# Substitutions in an antibody Fv against a Pseudomonas transcriptional regulator

The target is a Cro/Cl family transcriptional regulator from Pseudomonas, possibly just one domain of it.

Target sequence: MSNRGAHGIGTSVSLAEFAERRQIAAADQLGITQQALNTALKLKRQIQVLEMPDGSVTAIETKVFPAPNRRARQ

Starting Fv: VH: EVQLVESGGGLVQPGGSLRLSCAASGFTKSSRPRHWVRQAPGKGLEWVASIYTKSGSTYYADSVKGRFTISADTSKNTAYLQMNSLRAEDTAVYYCARGPGVSPWSVDTSLDYWGQGTLVTVSS VL: DIQMTQSPSSLSASVGDRVTITCRASQDIGNYLAWYQQKPGKAPKLLIYSAKYLESGVPSRFSGSRSGTDFTLTISSLQPEDFATYYCQQHNRYTPRITFGQGTKVEIK

Predicted complex (target, then binder):
């Protein structure tokens, strides 16, 4: 039997769900610092994590374009 | 907090049937999978079945395939194990467990929550 | 199926000892390995996930490592509450099946 698992469609999960009680491992797997992960979670950035059958992890962020003009001036 | 409670164990004759339930509380929103793992008296852990509720996929150990059926009712946060054609070697404590991964391909395939177990005894 | 060979089957140790338990997979399983502790009459408790990450609430004296298909659980300084049976667990990413090692009983010397 040939190995066919590496070509399939990955599974999407929110960043919050991916990192729930797993922040050290999640930051490692995404290739970012724990501080960057924590900030993204606090800001509720719209990030989906794609887990591939070969064990690789990637992420996609969706943003409103153009950015809202609600930033504080300071 | 997540809590898993198994029920439905008991004494049954060979060839009989039982249905186990695994009720969850503190279960917020997740389509997280449910797993059944059994342990015969004085023996090690043996995986039995898994259901991944997001995809609907089910998987079984070879020793139970064709005899056992795992299912879930997400509205009740409950998973079930229907056990048919029971044999003496099915005698075990049956644990329900949950993992953080939502698919079989998840990078974390551990079982982070376990119930207390329910005893199934198959004896003449 | 992927076989997990866990060694030793049992060991005797004293409080303060360094304890090492090994699981070998019959083929490459990447980092898809977890370690559990089980005390008599209780459900297993997750210690280590994805080969090396410590589960929340687990003491830092526990650690996990991988070298190829060999996986090691280490207790750096054994405590009285650590006398238990330990299991490794793998997940076969090709046939989504779970396999446990046969267990290692850690007893008081």
């Amino acid at each position: 039997m040939s190995n066919r698992g590496a070509h399939g469609i990955g599974t999407s999960v929110s960043l919050a769900e991916f990192a729930e009680r797993r922040q050290i491992a999640a930051a490692d797997q995404l290739g970012i610092t724990q501080q960057a992960l924590n900030t993204a979670l606090k800001l509720k950035r719209q990030i989906q994590v794609l887990e591939m059958p070969d064990g690789s992890v990637t992420a996609i962020e969706t943003k409103v374009f153009p950015a809202p003009n609600r930033r504080a001036r300071q | 907090e997540v809590q898993l409670v198994e029920s439905g164990g008991g004494l049954v004759q060979p060839g009989g049937s039982l249905r186990l339930s695994c009720a969850a509380s503190g279960f917020t929103k997740s389509s997280r999978p449910r797993h059944w793992v059994r342990q015969a008296p004085g023996k090690g852990l043996e995986w039995v079945a898994s259901i991944y509720t997001k995809s609907g996929s089910t998987y079984y150990a070879d020793s139970v395939k064709g005899r056992f059926t795992i299912s879930a009712d997400t509205s009740k946060n409950t998973a079930y194990l229907q056990m048919n054609s029971l044999r003496a070697e099915d005698t075990a404590v049956y644990y329900c467990a949950r993992g953080p991964g939502v698919s079989p391909w998840s990078v974390d395939t551990s079982l982070d929550y376990w119930g207390q177990g329910t005893l199934v005894t198959v004896s003449s | 199926d992927i076989q997990m060979t866990q060694s030793p089957s049992s060991l005797s140790a004293s409080v303060g000892d360094r304890v090492t338990i090994t699981c070998r997979a019959s083929q490459d399983i990447g980092n898809y390995l977890a370690w559990y502790q089980q005390k008599p009459g209780k459900a297993p408790k997750l210690l280590i996930y994805s080969a090396k990450y410590l589960e929340s609430g687990v003491p830092s004296r526990f650690s996990g490592s991988r070298s190829g298909t060999d996986f090691t659980l280490t207790i750096s300084s054994l405590q009285p509450e650590d006398f238990a049976t330990y299991y490794c667990q793998q997940h076969n990413r090709y046939t989504p099946r779970i396999t446990f090692g046969q267990g290692t009983k850690v007893e008081i010397k």

H: and L: mark the antibody's heavy and light chains, target residues have no prefix, and numbering runs sequentially along each chain. All structures and binding outcomes here are computed, and none has been tested experimentally.

The starting design lays CDR-H3 across the target's strands, with H:Ser106 and the backbone of H:Val107 hydrogen bonding to Glu51. H:Asp108, H:Asp112 and L:Glu55 form salt bridges with the loop carrying Arg21 and Arg22, while L:Tyr49 and L:Tyr53 rest against the helix around Ala25. Each mutant is compared with the parent sequence, the best design up to that point.

1. Predicted binding with H:Asp108Ala and L:Tyr49Asn worsens. In the parent, the aspartate pairs with Arg22 and the framework tyrosine lies against Arg22 and Ala25. The mutant cannot be placed reliably on the target. Either the lost charge or the lost ring could be responsible.

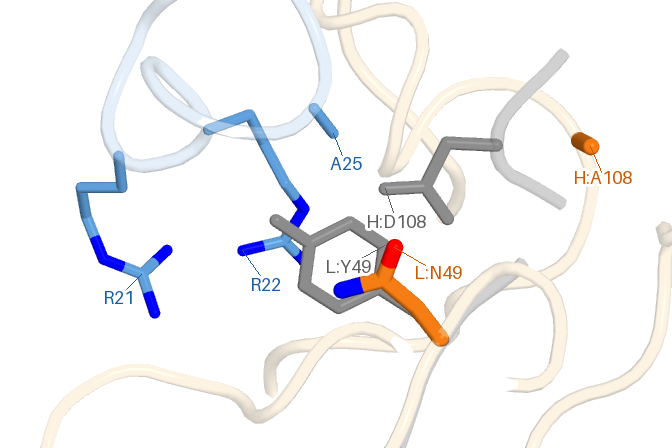
H:Asp108Ala and L:Tyr49Asn, laid onto the parent's pose near Arg21, Arg22 and Ala25, with old side chains gray, new ones orange and target residues blue. In every panel, a dashed line is a polar contact in that particular model; the text goes by what most predictions agree on, which may be fewer bonds.

2. With L:Ser50Asp, the computed affinity for the target falls. The serine only grazes Gln29, and the mutant has no dependable pose, so the contacts offer little explanation.

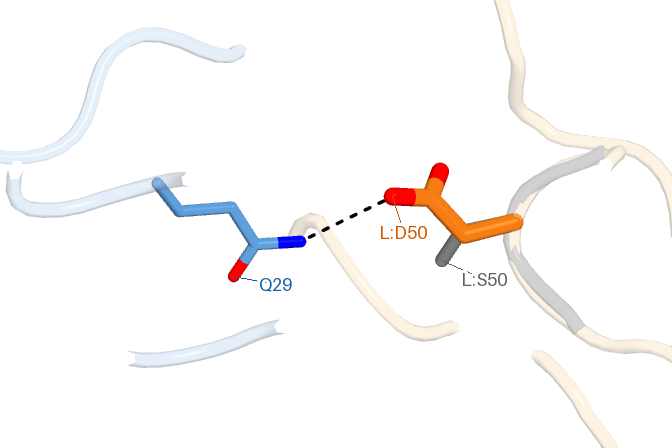
L:Ser50Asp beside Gln29.

3. Together, H:Tyr113Arg, L:Glu55Tyr and L:Tyr94Leu are predicted to be unfavorable for binding. H:Tyr113 lies against Arg21 and hydrogen bonds to it, L:Glu55 pairs with Arg21 and Arg22, and L:Tyr94 brushes Asn3. The mutant's placement is uncertain. Removing an acid and adding a base beside the arginines probably suits them poorly.

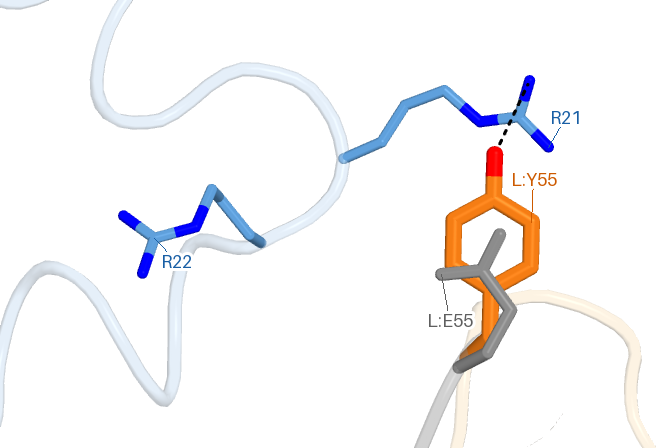
L:Glu55Tyr with Arg21 and Arg22.

4. L:Tyr53Met yields a binder expected to grip the target less firmly than the parent. The tyrosine covers Ile24 and Ala25 and hydrogen bonds to Asp28. Methionine offers neither a flat ring nor a hydroxyl, which may be why no convincing pose emerges.

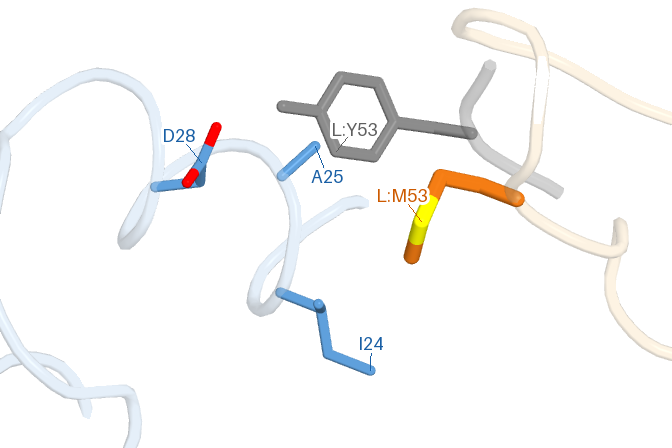
L:Tyr53Met with Ile24, Ala25 and Asp28.

5. Modelled binding with H:Ser106Leu and H:Asp112His worsens. Leucine cannot replace the serine's hydrogen bond to Glu51, and histidine lacks the negative charge that pairs with Arg21 and Arg22. The mutant has no reliable pose, and the two effects cannot be separated.

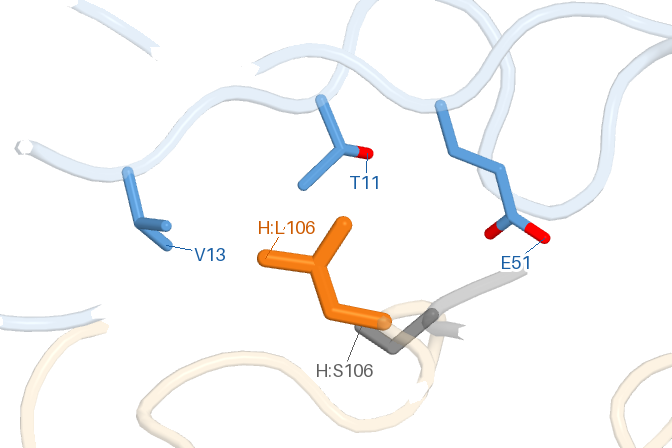
H:Ser106Leu near Thr11, Val13 and Glu51.

6. With H:Asp108Gly, predicted affinity falls. The side chain that pairs with Arg22 is gone, and the pose becomes uncertain. Like mutant 1, this suggests the salt bridge matters, though glycine may also loosen the loop.

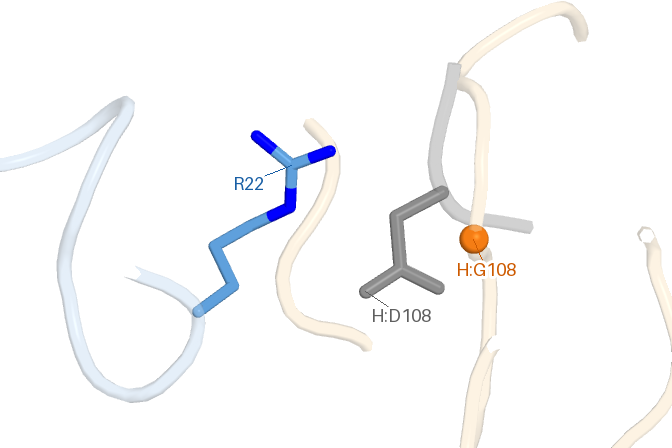
H:Asp108Gly beside Arg22.

7. The combination of H:Pro100Tyr, H:Ser106Arg and L:Gly30Tyr is computed to be favorable for binding. Where proline hardly reaches Arg22, H:Tyr100 rests against it and hydrogen bonds to the backbone of Glu17, Phe18 and Glu20. H:Arg106 replaces the serine's hydrogen bond with salt bridges to Glu17 and Glu51, and lies along Val13 and Glu51. L:Tyr30 meets Pro53 and Asp54, where glycine has no lasting contact. The pose shifts, giving up hydrogen bonds from H:Arg32, H:Lys54 and H:Ser103. Longer reach and complementary charge plausibly outweigh those losses, though no substitution can be credited alone. All three are carried forward.

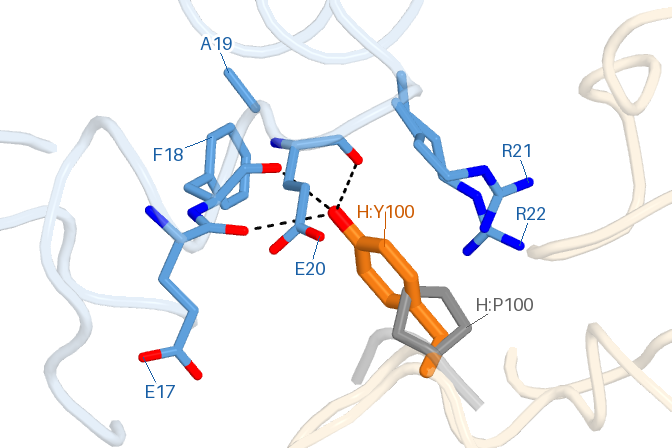
H:Pro100Tyr with the target stretch from Glu17 to Arg22.

8. H:Arg32Lys with H:Val107Gln yields a binder predicted to hold the target more firmly. Lysine preserves the salt bridge to Glu20. The valine sits against Glu51 and Gly55, whereas the glutamine only skims Gln29. The binder shifts, bringing H:Lys54 onto Thr11 and Ser12, while H:Arg106 leaves Val13. The substituted residues' own contacts do not explain the gain. Both enter the parent sequence.

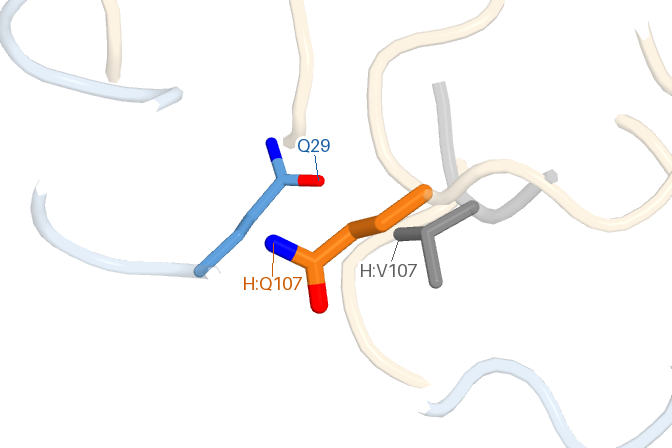
H:Val107Gln near Gln29, with the old binder laid onto the new pose.

9. Predicted binding with L:Arg93Phe worsens. The arginine lies against Asp54 and hydrogen bonds to its backbone, while phenylalanine rests on Pro53 instead. The pose moves, and H:Lys54 loses Thr11 and Ser12. This target loop seems to prefer a hydrogen bond donor here to a nonpolar ring.

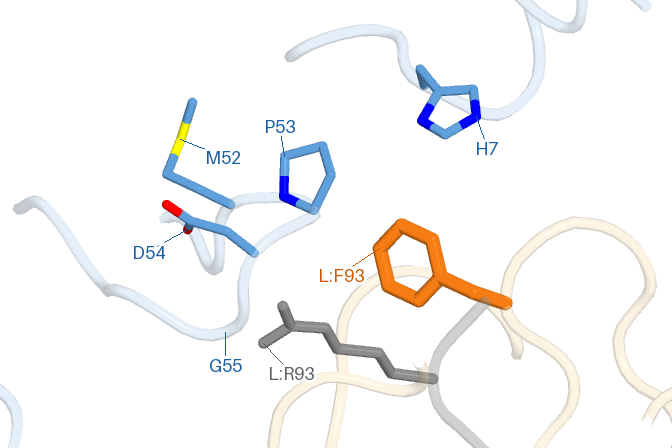
L:Arg93Phe near His7 and the stretch from Met52 to Gly55.

10. With L:Tyr32Phe and L:Tyr49Phe, modelled affinity rises. Each substitution removes a hydroxyl and keeps the ring. L:Phe32 settles onto Gly55, which the tyrosine scarcely reaches, and L:Phe49 still covers Arg22 and Ala25. In the shifted pose, H:Arg106 engages Val13 and Glu17 and the H:Gln107 backbone bonds to Glu51, while H:Lys54 lets go of Thr11 and Ser12. The rings may allow closer seating, but their separate contributions are unknown. Both are kept.

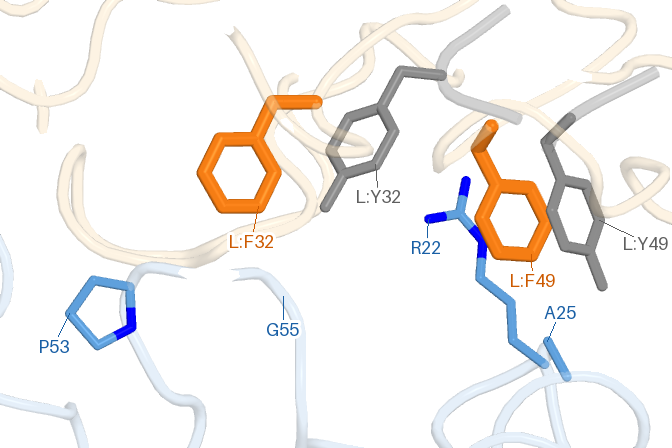
L:Tyr32Phe and L:Tyr49Phe with Arg22, Ala25, Pro53 and Gly55.

11. L:Tyr53Gln, L:Arg93Asn and L:Tyr94Gln together are predicted to be strongly unfavorable for binding. The parent's L:Tyr53 spans Ala25, Asp28 and Gln29 and hydrogen bonds to Asp28, but glutamine keeps no stable contact. L:Asn93 gives up the arginine's bond to the Pro53 backbone, and L:Gln94 merely brushes Pro53, which the tyrosine does not hold either. The binder adopts a different pose. Mutants 4 and 9 suggest that the changes at L:53 and L:93 both contribute.

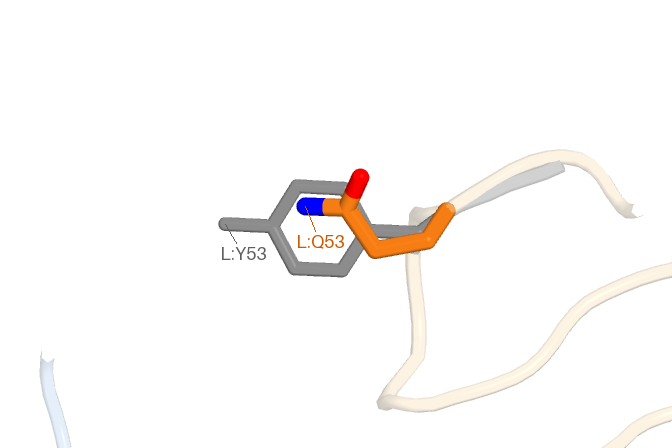
L:Tyr53Gln, with the old binder laid onto the new pose and no target residue near enough to draw.

12. H:Gln107Pro with L:Tyr94Glu yields a binder expected to grip less firmly. In the current parent, H:Gln107 bonds to Glu51 through its backbone and also to the backbones of Met52 and Ser56. Proline still fits against Glu51 and Gly55, but it has no backbone NH or polar side chain, and those bonds disappear. L:Glu94 just reaches His7, and H:Tyr113 gains a bond to Arg21. The lost bonds at H:107 are the likelier cause.

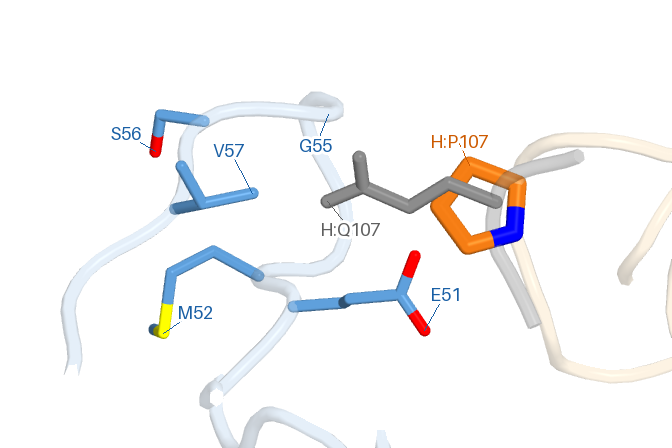
H:Gln107Pro with Glu51, Met52, Gly55, Ser56 and Val57.

13. Computed binding with H:Val102Ala improves. Valine and alanine both make only glancing contact with Glu17, so the contacts leave the gain unexplained. The alanine joins the parent sequence.

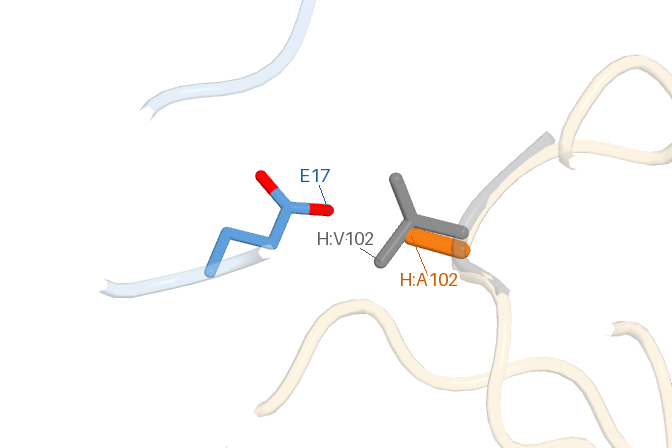
H:Val102Ala beside Glu17.

14. With H:Ser110Gln, predicted affinity falls sharply. Both side chains hydrogen bond to Arg22, but the pose shifts. H:Arg106 loses Val13 and Glu17, and H:Gln107 loses its backbone bond to Glu51, while H:Pro104 and H:Trp105 meet Arg4 and Gly8. The longer side chain may keep its bond only by displacing the rest of CDR-H3.

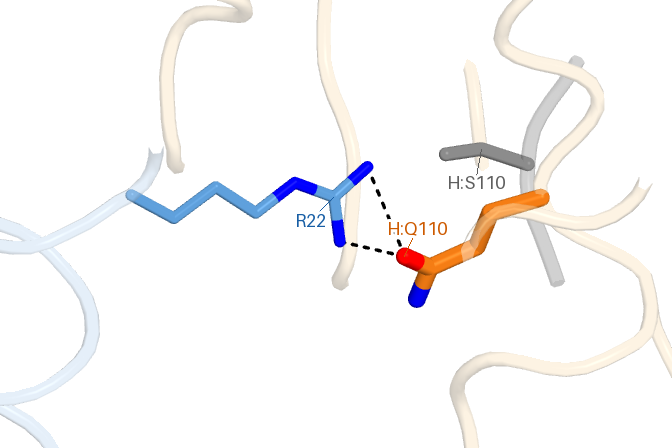
H:Ser110Gln beside Arg22.

15. The set H:Arg98Ser, L:Phe49Tyr and L:Tyr94Phe is modelled as unfavorable for binding. Serine removes a positive charge near Arg21, and H:Asp112 gains a salt bridge to Arg22, both seemingly helpful. L:Tyr49 covers Arg22 and Ala25 as the phenylalanine does. However, L:Phe94 loses the contact that the parent's tyrosine now has with Ala6, and H:Gln107 loses its bond to Met52. The cause cannot be assigned to one substitution.

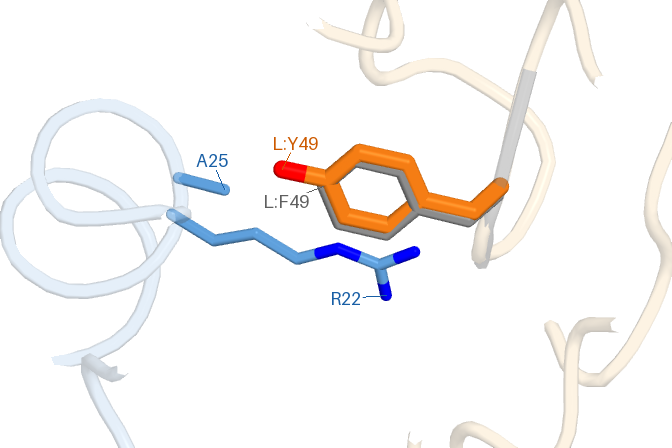
L:Phe49Tyr with Arg22 and Ala25.

The best design is mutant 13, which has a confidently modelled interface and is predicted to bind far better than the start. It carries H:Arg32Lys, H:Pro100Tyr, H:Val102Ala, H:Ser106Arg, H:Val107Gln, L:Gly30Tyr, L:Tyr32Phe and L:Tyr49Phe.

Final Fv: VH: EVQLVESGGGLVQPGGSLRLSCAASGFTKSSKPRHWVRQAPGKGLEWVASIYTKSGSTYYADSVKGRFTISADTSKNTAYLQMNSLRAEDTAVYYCARGYGASPWRQDTSLDYWGQGTLVTVSS VL: DIQMTQSPSSLSASVGDRVTITCRASQDIYNFLAWYQQKPGKAPKLLIFSAKYLESGVPSRFSGSRSGTDFTLTISSLQPEDFATYYCQQHNRYTPRITFGQGTKVEIK

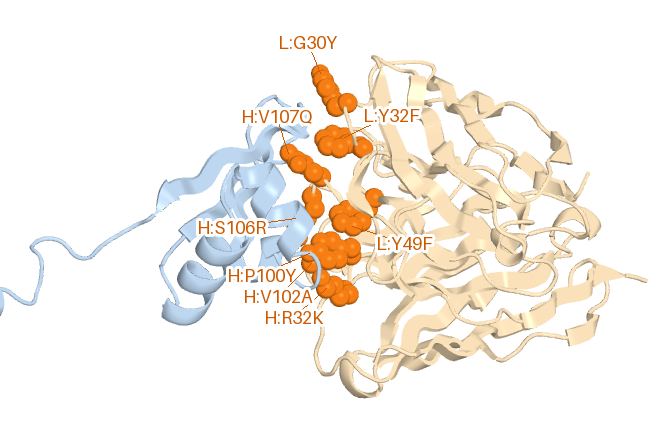
The final complex, with the target pale blue, the binder pale orange and side chains that differ from the start shown as orange spheres.

Around Arg21 and Arg22, the predictions favor acids at H:108, H:112 and L:55, a short serine at H:110, and tyrosines at H:100 and H:113. The target's acidic residues suit bases, with H:Lys32 facing Glu20 and H:Arg106 reaching Glu17 and Glu51. The helix around Ala25 favors rings at L:49 and L:53, the latter with a hydroxyl for Asp28. Along Glu51 to Ser56, the favored arrangement combines hydrogen bonds from H:Gln107 and L:Arg93 with aromatic side chains at L:30 and L:32. Several of these preferences rest on substitutions made together, so they are less certain individually.

The predictions argue against removing the acids facing the arginines, replacing L:Tyr53 or L:Arg93, lengthening H:Ser110, or putting aspartate at L:50 and probably proline at H:107. Even at the edge of the interface, side chain choice counts, with alanine favored over valine at H:102.